# Shaping a minibinder against a thioredoxin domain-containing protein

The target is a thioredoxin domain-containing protein: MRPFRNLLISSALLLACVQTVAAKPLPDLAFKDLNGHPQRLSSLRGSITVINFWATWCGPCRNELPRLADLAHRYAAKDVRFIAISVDEPKDQSKVAPYLSTNHLTIDAWLGADIDTLGRLHLGNIVPATIILDRDGTPIGRIEGEAQDTDITTYLDWLLSDRKATPPKPLIRRF

The starting minibinder, which is the first reference: ESELVIELLDRDEDGNYIFYLYEEGKPPTGFGPFKDFEEAEAAYAEDLRFRERKYTTEEIRERFERALR

Predicted complex (target, then binder):
Amino acid sequence: MRPFRNLLISSALLLACVQTVAAKPLPDLAFKDLNGHPQRLSSLRGSITVINFWATWCGPCRNELPRLADLAHRYAAKDVRFIAISVDEPKDQSKVAPYLSTNHLTIDAWLGADIDTLGRLHLGNIVPATIILDRDGTPIGRIEGEAQDTDITTYLDWLLSDRKATPPKPLIRRF
Amino acid sequence: ESELVIELLDRDEDGNYIFYLYEEGKPPTGFGPFKDFEEAEAAYAEDLRFRERKYTTEEIRERFERALR
Repeated sequence: MRPFRNLLISSALLLACVQTVAAKPLPDLAFKDLNGHPQRLSSLRGSITVINFWATWCGPCRNELPRLADLAHRYAAKDVRFIAISVDEPKDQSKVAPYLSTNHLTIDAWLGADIDTLGRLHLGNIVPATIILDRDGTPIGRIEGEAQDTDITTYLDWLLSDRKATPPKPLIRRF
Repeated sequence: ESELVIELLDRDEDGNYIFYLYEEGKPPTGFGPFKDFEEAEAAYAEDLRFRERKYTTEEIRERFERALR
């Protein structure tokens, strides 16, 4: 039975059209980890995720990384992932792992972001920038500029709660 | 060696210093907010050092003073 004619005429078609009006998911952008293995944003589904975009040449980015690493440790038992994704150009990507190692920064890091990546995630065009995703990949918050710890913990604590309180505002600008 | 450009946005609504540092081929870096000129200048100087750019203290101050206006 092909009900598509009935759907075009019936109230059920109108209800189906209403149900398709949903928030658009983010594009499933592709990156590489520090070992060269492919990584995609969709691989983070299931966890609340904090994604920070940074570069080795970015002073404010370097200021926030130790604090992000501490937050990652603090939230590890709550199934929250922190990923620091570098916007270093390909010729400079080899600087990322030594920088993290030399500074004793224990945080997951990916390579291969650029200014187009920021635009496609609606993060502007300036580093540092941070996006917080719910377990289904829904963007919950964006931070443009050097984050304060409370900017991030406010999102995470709300996401980990029963969520009955008013959600945090969707955008914070720190520059 | 790429050219570095300061874009000092002067002061935000609360009177804090903010600036961008642009290097051709890279996303701009947003700096701030800083409560005073010396903190902003120190952040700029530190970033220049990390980018392997060498300016004297006088050259750094001159660049920042020029960018304010």

Nothing here is measured in an experiment; all structures and binding effects are computed predictions.

## The binder's loops

With tryptophan in place of the binder's Gly32, the first mutant ranks lower than the reference. This loop glycine only grazes the target's Arg174, and the mutant cannot be placed reliably on the target. The loop may need a backbone shape that glycine adopts more easily than other residues.

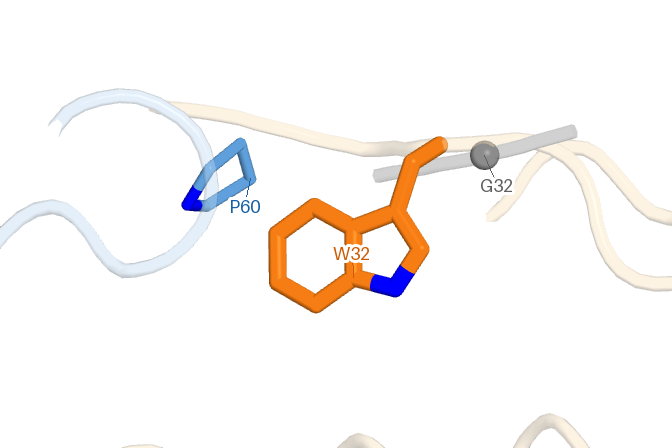
Tryptophan in place of Gly32, laid onto the reference pose near target Pro60, with the old residue gray, the new one orange and the target's residues blue. These views use one predicted model apiece and draw its polar contacts as dashes; some don't hold up in repeat predictions, and the text doesn't count them.

Valine in place of Pro27 increases predicted affinity. The loop proline rests against the target's Trp57, Val87 and Ile115; valine gives up Trp57, keeps the others and adds Ile126 and Val127. Its branched hydrocarbon side chain seems to suit this nonpolar patch, and the mutant becomes the reference.

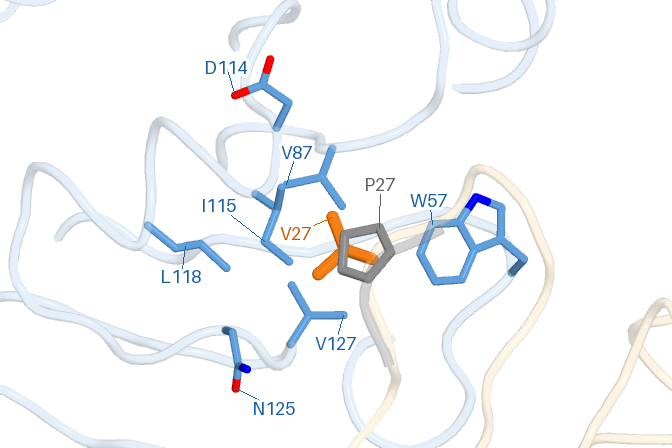
Valine in place of Pro27, among target residues including Trp57, Val87, Ile115 and Val127.

## The binder's helix and second strand

Computed binding goes down sharply with glutamate in place of Phe50. The ring extends from the binder's first helix to lie against the target's Arg62. Glutamate could in principle pair with that arginine, yet no dependable complex emerges, suggesting that a complementary charge cannot replace the ring's broad surface.

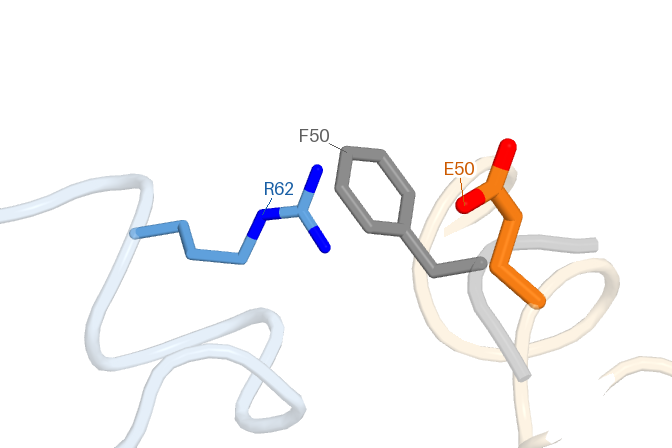
Glutamate in place of Phe50, beside target Arg62.

Tryptophan in place of Tyr20 is expected to reduce affinity greatly. The tyrosine, on the binder's second strand, leans on the target's Ile126, whereas the mutant's position on the target is uncertain. The larger indole ring may not fit.

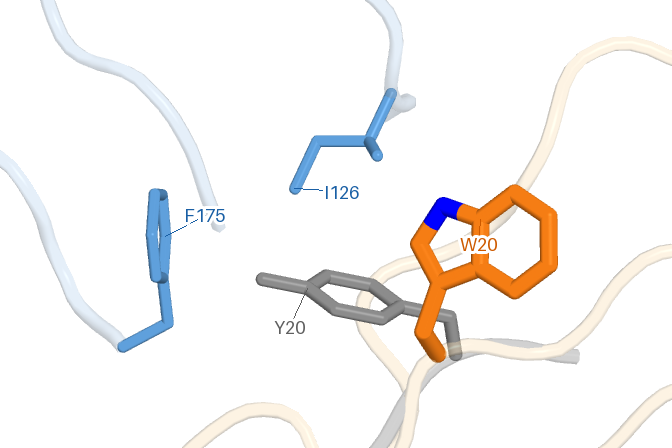
Tryptophan in place of Tyr20, with target Ile126 and Phe175.

The mutant with threonine in place of Phe50 ranks far lower. The reference's contact with the target's Arg62 gives way to an unreliable model. Threonine and glutamate are both smaller and more polar than phenylalanine, so the shared problem is plausibly the loss of the ring.

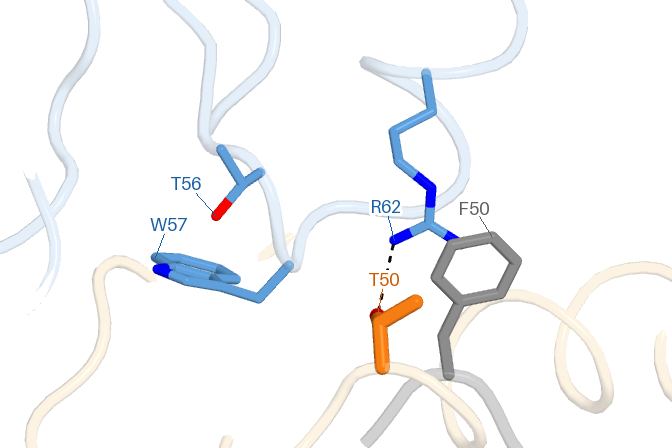
Threonine in place of Phe50, near target Thr56, Trp57 and Arg62.

With proline in place of Asp47, predicted binding is much weaker. The aspartate hydrogen-bonds to the backbone of the target's Gly59, and the mutant finds no convincing bound arrangement. Proline's side chain cannot make that bond, and its lack of an amide hydrogen probably disturbs the helix too.

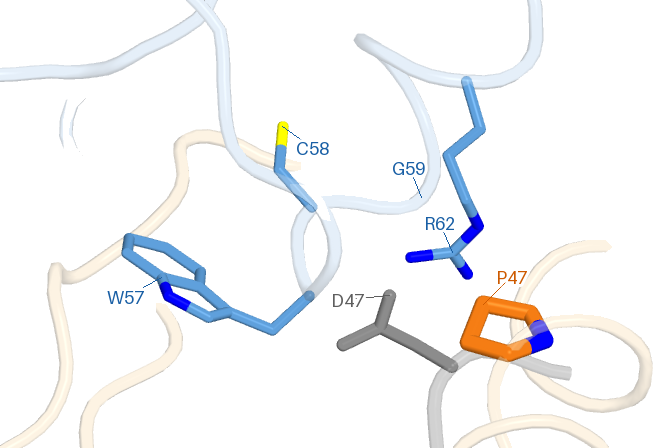
Proline in place of Asp47, laid onto the reference pose by target Trp57, Cys58, Gly59 and Arg62.

## The binder's third strand and adjoining loop

Valine in place of Gly32 decreases predicted affinity steeply. Glycine's faint touch on the target's Arg174 hardly explains why the mutant cannot be positioned with confidence. Since the larger tryptophan costs less, backbone geometry is a likelier cause than bulk alone.

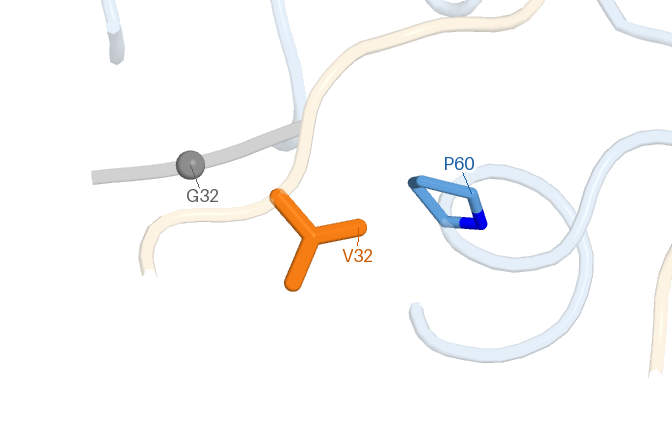
Valine in place of Gly32, near target Pro60.

Tyrosine in place of Gly30 ranks far below the reference. This strand glycine forms a main-chain hydrogen bond with the backbone of the target's Val127, while the mutant yields no trustworthy complex. Backbones that approach so closely probably leave no room for a ring.

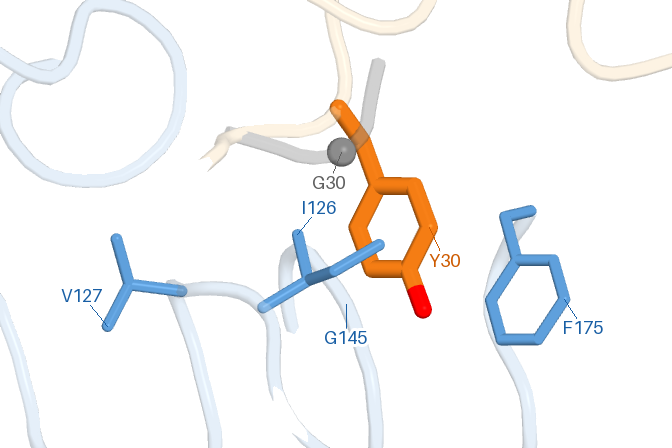
Tyrosine in place of Gly30, with target Ile126, Val127, Gly145 and Phe175.

Leucine in place of Phe31 makes predicted binding much weaker. Phenylalanine lies against the target's Pro60; with leucine, the binding mode is unresolved. Aromatic faces pack well against proline, so being hydrophobic may not be enough here.

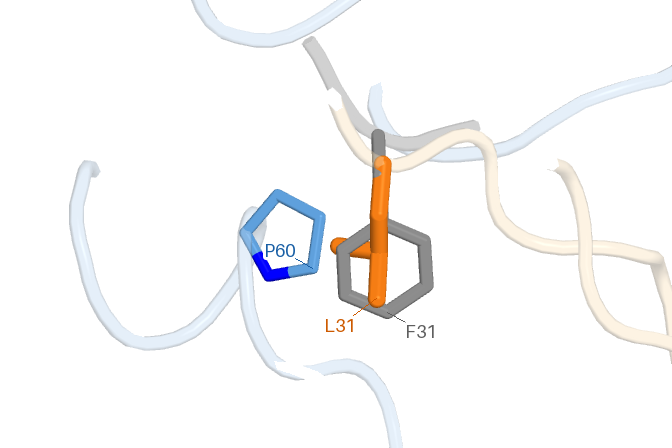
Leucine in place of Phe31, beside target Pro60.

For tyrosine in place of Thr29, computed binding goes down a long way. Threonine nestles against the target's Cys58 and Pro60, and the mutant has no well-defined placement. The space is probably too tight for tyrosine. The reference still carries only the Val27 mutation.

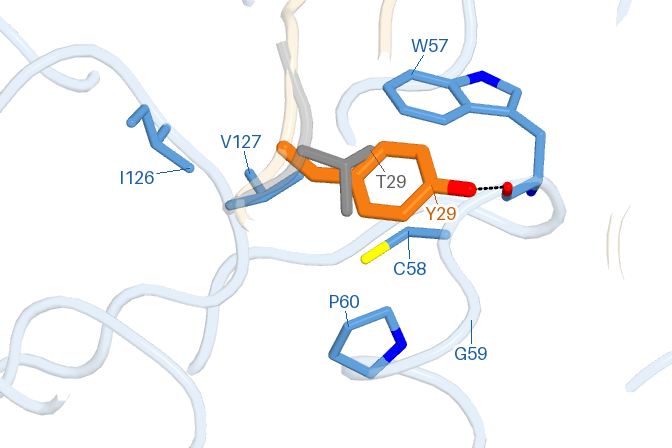
Tyrosine in place of Thr29, among target residues including Trp57, Cys58, Pro60 and Val127.

## Around the target's Phe175 and Trp57

Arginine in place of Ile18 is expected to enhance affinity. Both residues reach from a binder loop to the target's last residue, Phe175, so the contacts offer no clear explanation. Arginine's flat, charged tip can interact favorably with an aromatic ring, which may contribute. This mutant becomes the reference.

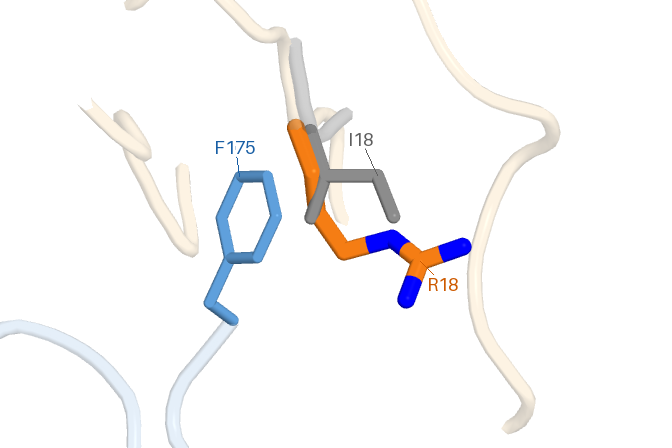
Arginine in place of Ile18, beside target Phe175.

Predicted affinity decreases with valine in place of Thr29. Valine keeps the contacts with the target's Cys58 and Pro60 and adds Trp57. In the binder's helix, Asp47 settles against target Gly59 and Arg51 against Trp57, while Phe50 leaves Trp57. Valine and threonine are nearly the same shape, so the cost may come from the missing hydroxyl or the altered helix packing.

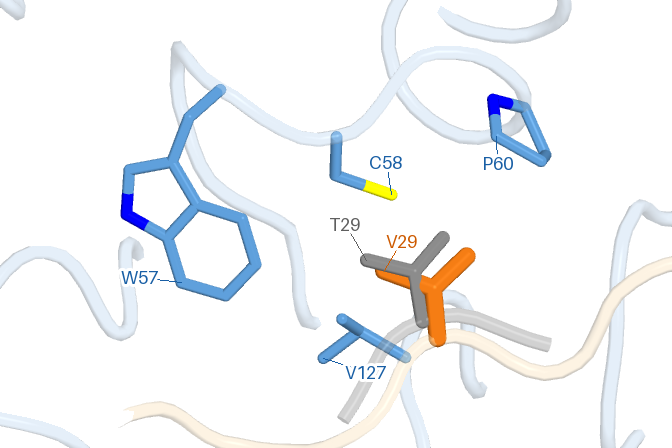
Valine in place of Thr29, with target Trp57, Cys58, Pro60 and Val127.

Methionine in place of Phe19 leaves computed binding about the same. This second-strand phenylalanine merely brushes the target's Phe175, and methionine makes no lasting contact. Changes elsewhere may offset one another: for example, the binder's Phe50 gains packing with target Gly59, while its Asp47 loses a salt bridge to target Arg62. The mutation is not kept.

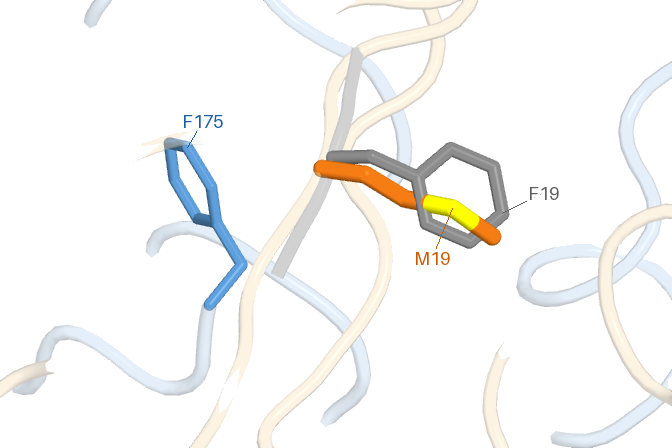
Methionine in place of Phe19, near target Phe175.

With tyrosine in place of Arg51, the mutant ranks far lower. The helix arginine hydrogen-bonds to the backbone of the target's Trp57, a residue that tyrosine scarcely reaches. The binder's Lys26 also loses a salt bridge to target Glu89, and its Arg18 nears the similarly charged target Arg173. These changes apparently outweigh a new hydrogen bond from binder Tyr20 to target Asn125.

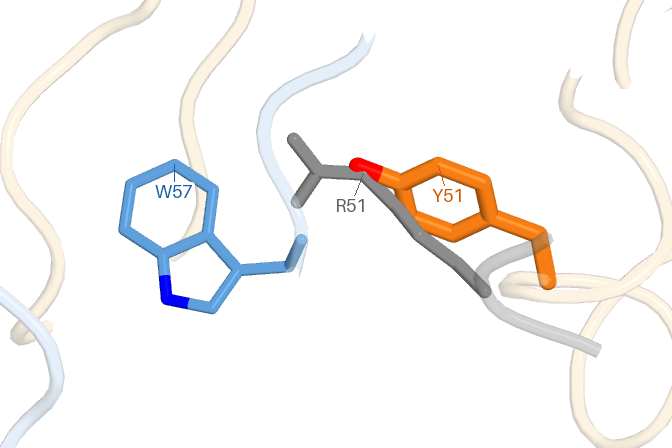
Tyrosine in place of Arg51, beside target Trp57.

## Back to the helix and second strand

Phenylalanine in place of Tyr44 strengthens predicted binding. Neither residue at this helix position touches the target consistently, so removing the hydroxyl presumably acts indirectly. The binder's Tyr20 gains packing and a hydrogen bond with target Asn125, but its Arg18 approaches target Arg173. Binder Val27 and Thr29 lose touch with target Asp114 and Pro60 respectively, and Gly30 loses its backbone bond to target Val127. These mixed shifts do not explain the gain. The mutation joins Val27 and Arg18 in the reference.

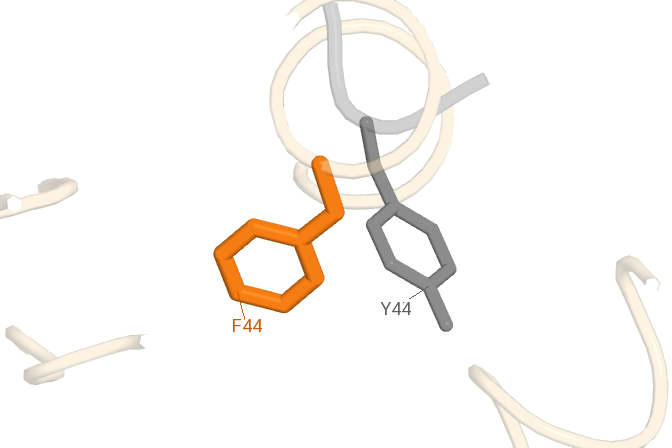
Phenylalanine in place of Tyr44, with no target residue close enough to draw.

Computed binding goes up with isoleucine in place of Tyr20. Isoleucine gives up the target's Asn125 but stays against Ile126 and Phe175. The contacts just lost by binder Val27, Thr29 and Gly30 return, although Thr29 parts from target Cys58 and Val127, and Arg51 loses its bond to the target's Trp57 backbone. Taken with the tryptophan result, this suggests that a compact nonpolar side chain lets the strands sit better. Ile20 is carried into the reference.

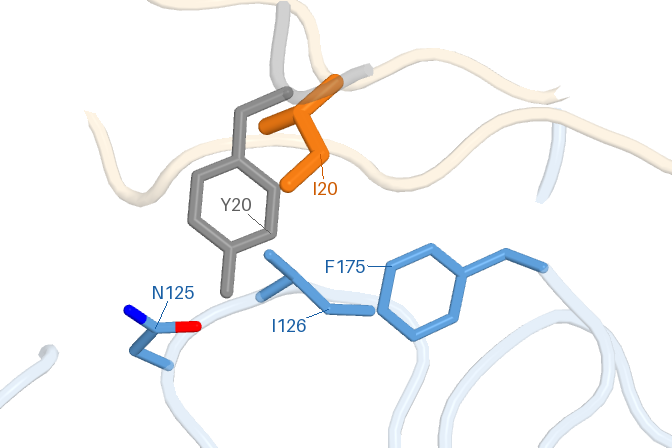
Isoleucine in place of Tyr20, with target Asn125, Ile126 and Phe175.

## Around the target's Ile115 and Gly59

Isoleucine in place of Val27 ranks about level with the reference. It keeps valine's contacts with the target's Val87, Asp114, Ile115, Ile126 and Val127 and adds Leu118, while binder Lys26 no longer sits near the like charge of target Lys91. Valine seems to fill the patch well enough, and it stays.

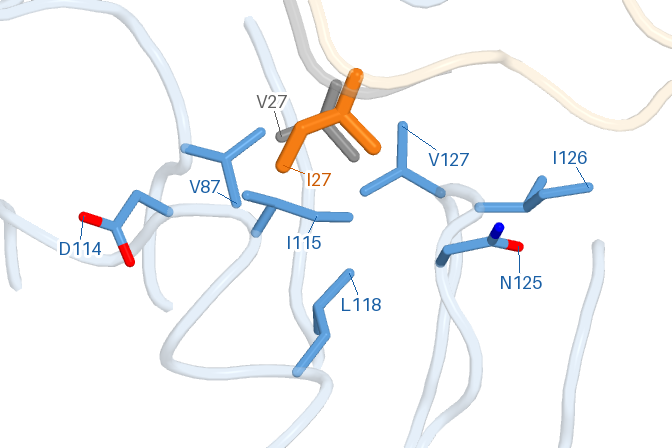
Isoleucine in place of Val27, among target residues including Val87, Ile115, Leu118 and Ile126.

Glutamate in place of Asp47 is expected to reduce affinity. Either acid hydrogen-bonds to the backbone of the target's Gly59, but in the mutant the binder's Phe50 loses contact with target Trp57. The longer side chain may preserve the bond by nudging the helix. Aspartate is retained.

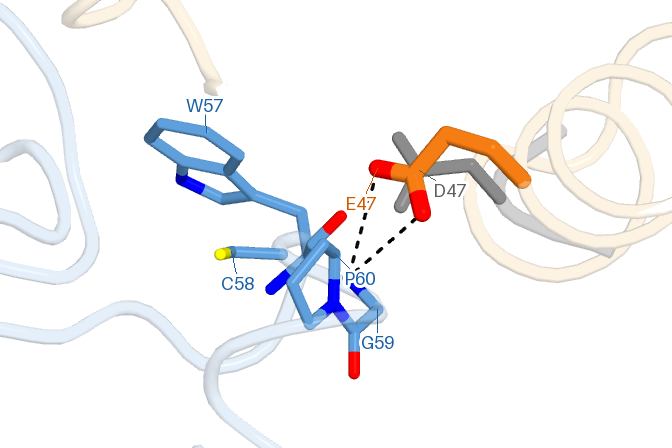
Glutamate in place of Asp47, by target Trp57, Cys58, Gly59 and Pro60.

## The interface as a whole

The best design carries Arg18, Ile20, Val27 and Phe44, and ranks far higher than the starting minibinder: ESELVIELLDRDEDGNYRFILYEEGKVPTGFGPFKDFEEAEAAFAEDLRFRERKYTTEEIRERFERALR

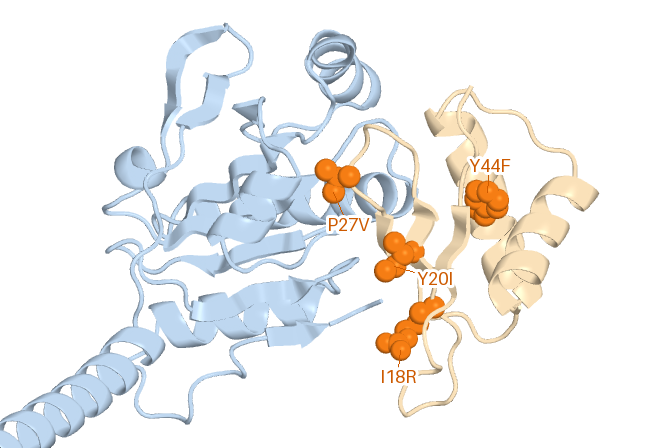
The final complex, with the target pale blue, the binder pale orange and the side chains that differ from the start as orange spheres.

This complex is modelled with confidence. On the target's nonpolar surface, the predictions favor branched aliphatic side chains: valine or isoleucine at binder position 27, against target Val87, Ile115, Ile126 and Val127, and isoleucine at position 20, against Ile126 and Phe175. They also favor arginine at 18, which in the final model both lies against target Phe175 and hydrogen-bonds to its backbone, and phenylalanine over tyrosine at 44, outside direct contact.

The binder's Pro28 and Gly30 pair their backbones with that of target Val127, while its small, polar Thr29 and aromatic Phe31 meet target Pro60. From the helix, the predictions favor a short acid at 47 for the target's Gly59 backbone, phenylalanine at 50 against Trp57, Gly59 and Arg62, and arginine at 51 beside Trp57.

They disfavor replacing the glycines at 30 and 32, adding bulky rings at 20, 29 or 51, removing the rings at 31 or 50, and putting proline at 47. Even conservative mutations, valine at 29 and glutamate at 47, weaken predicted binding.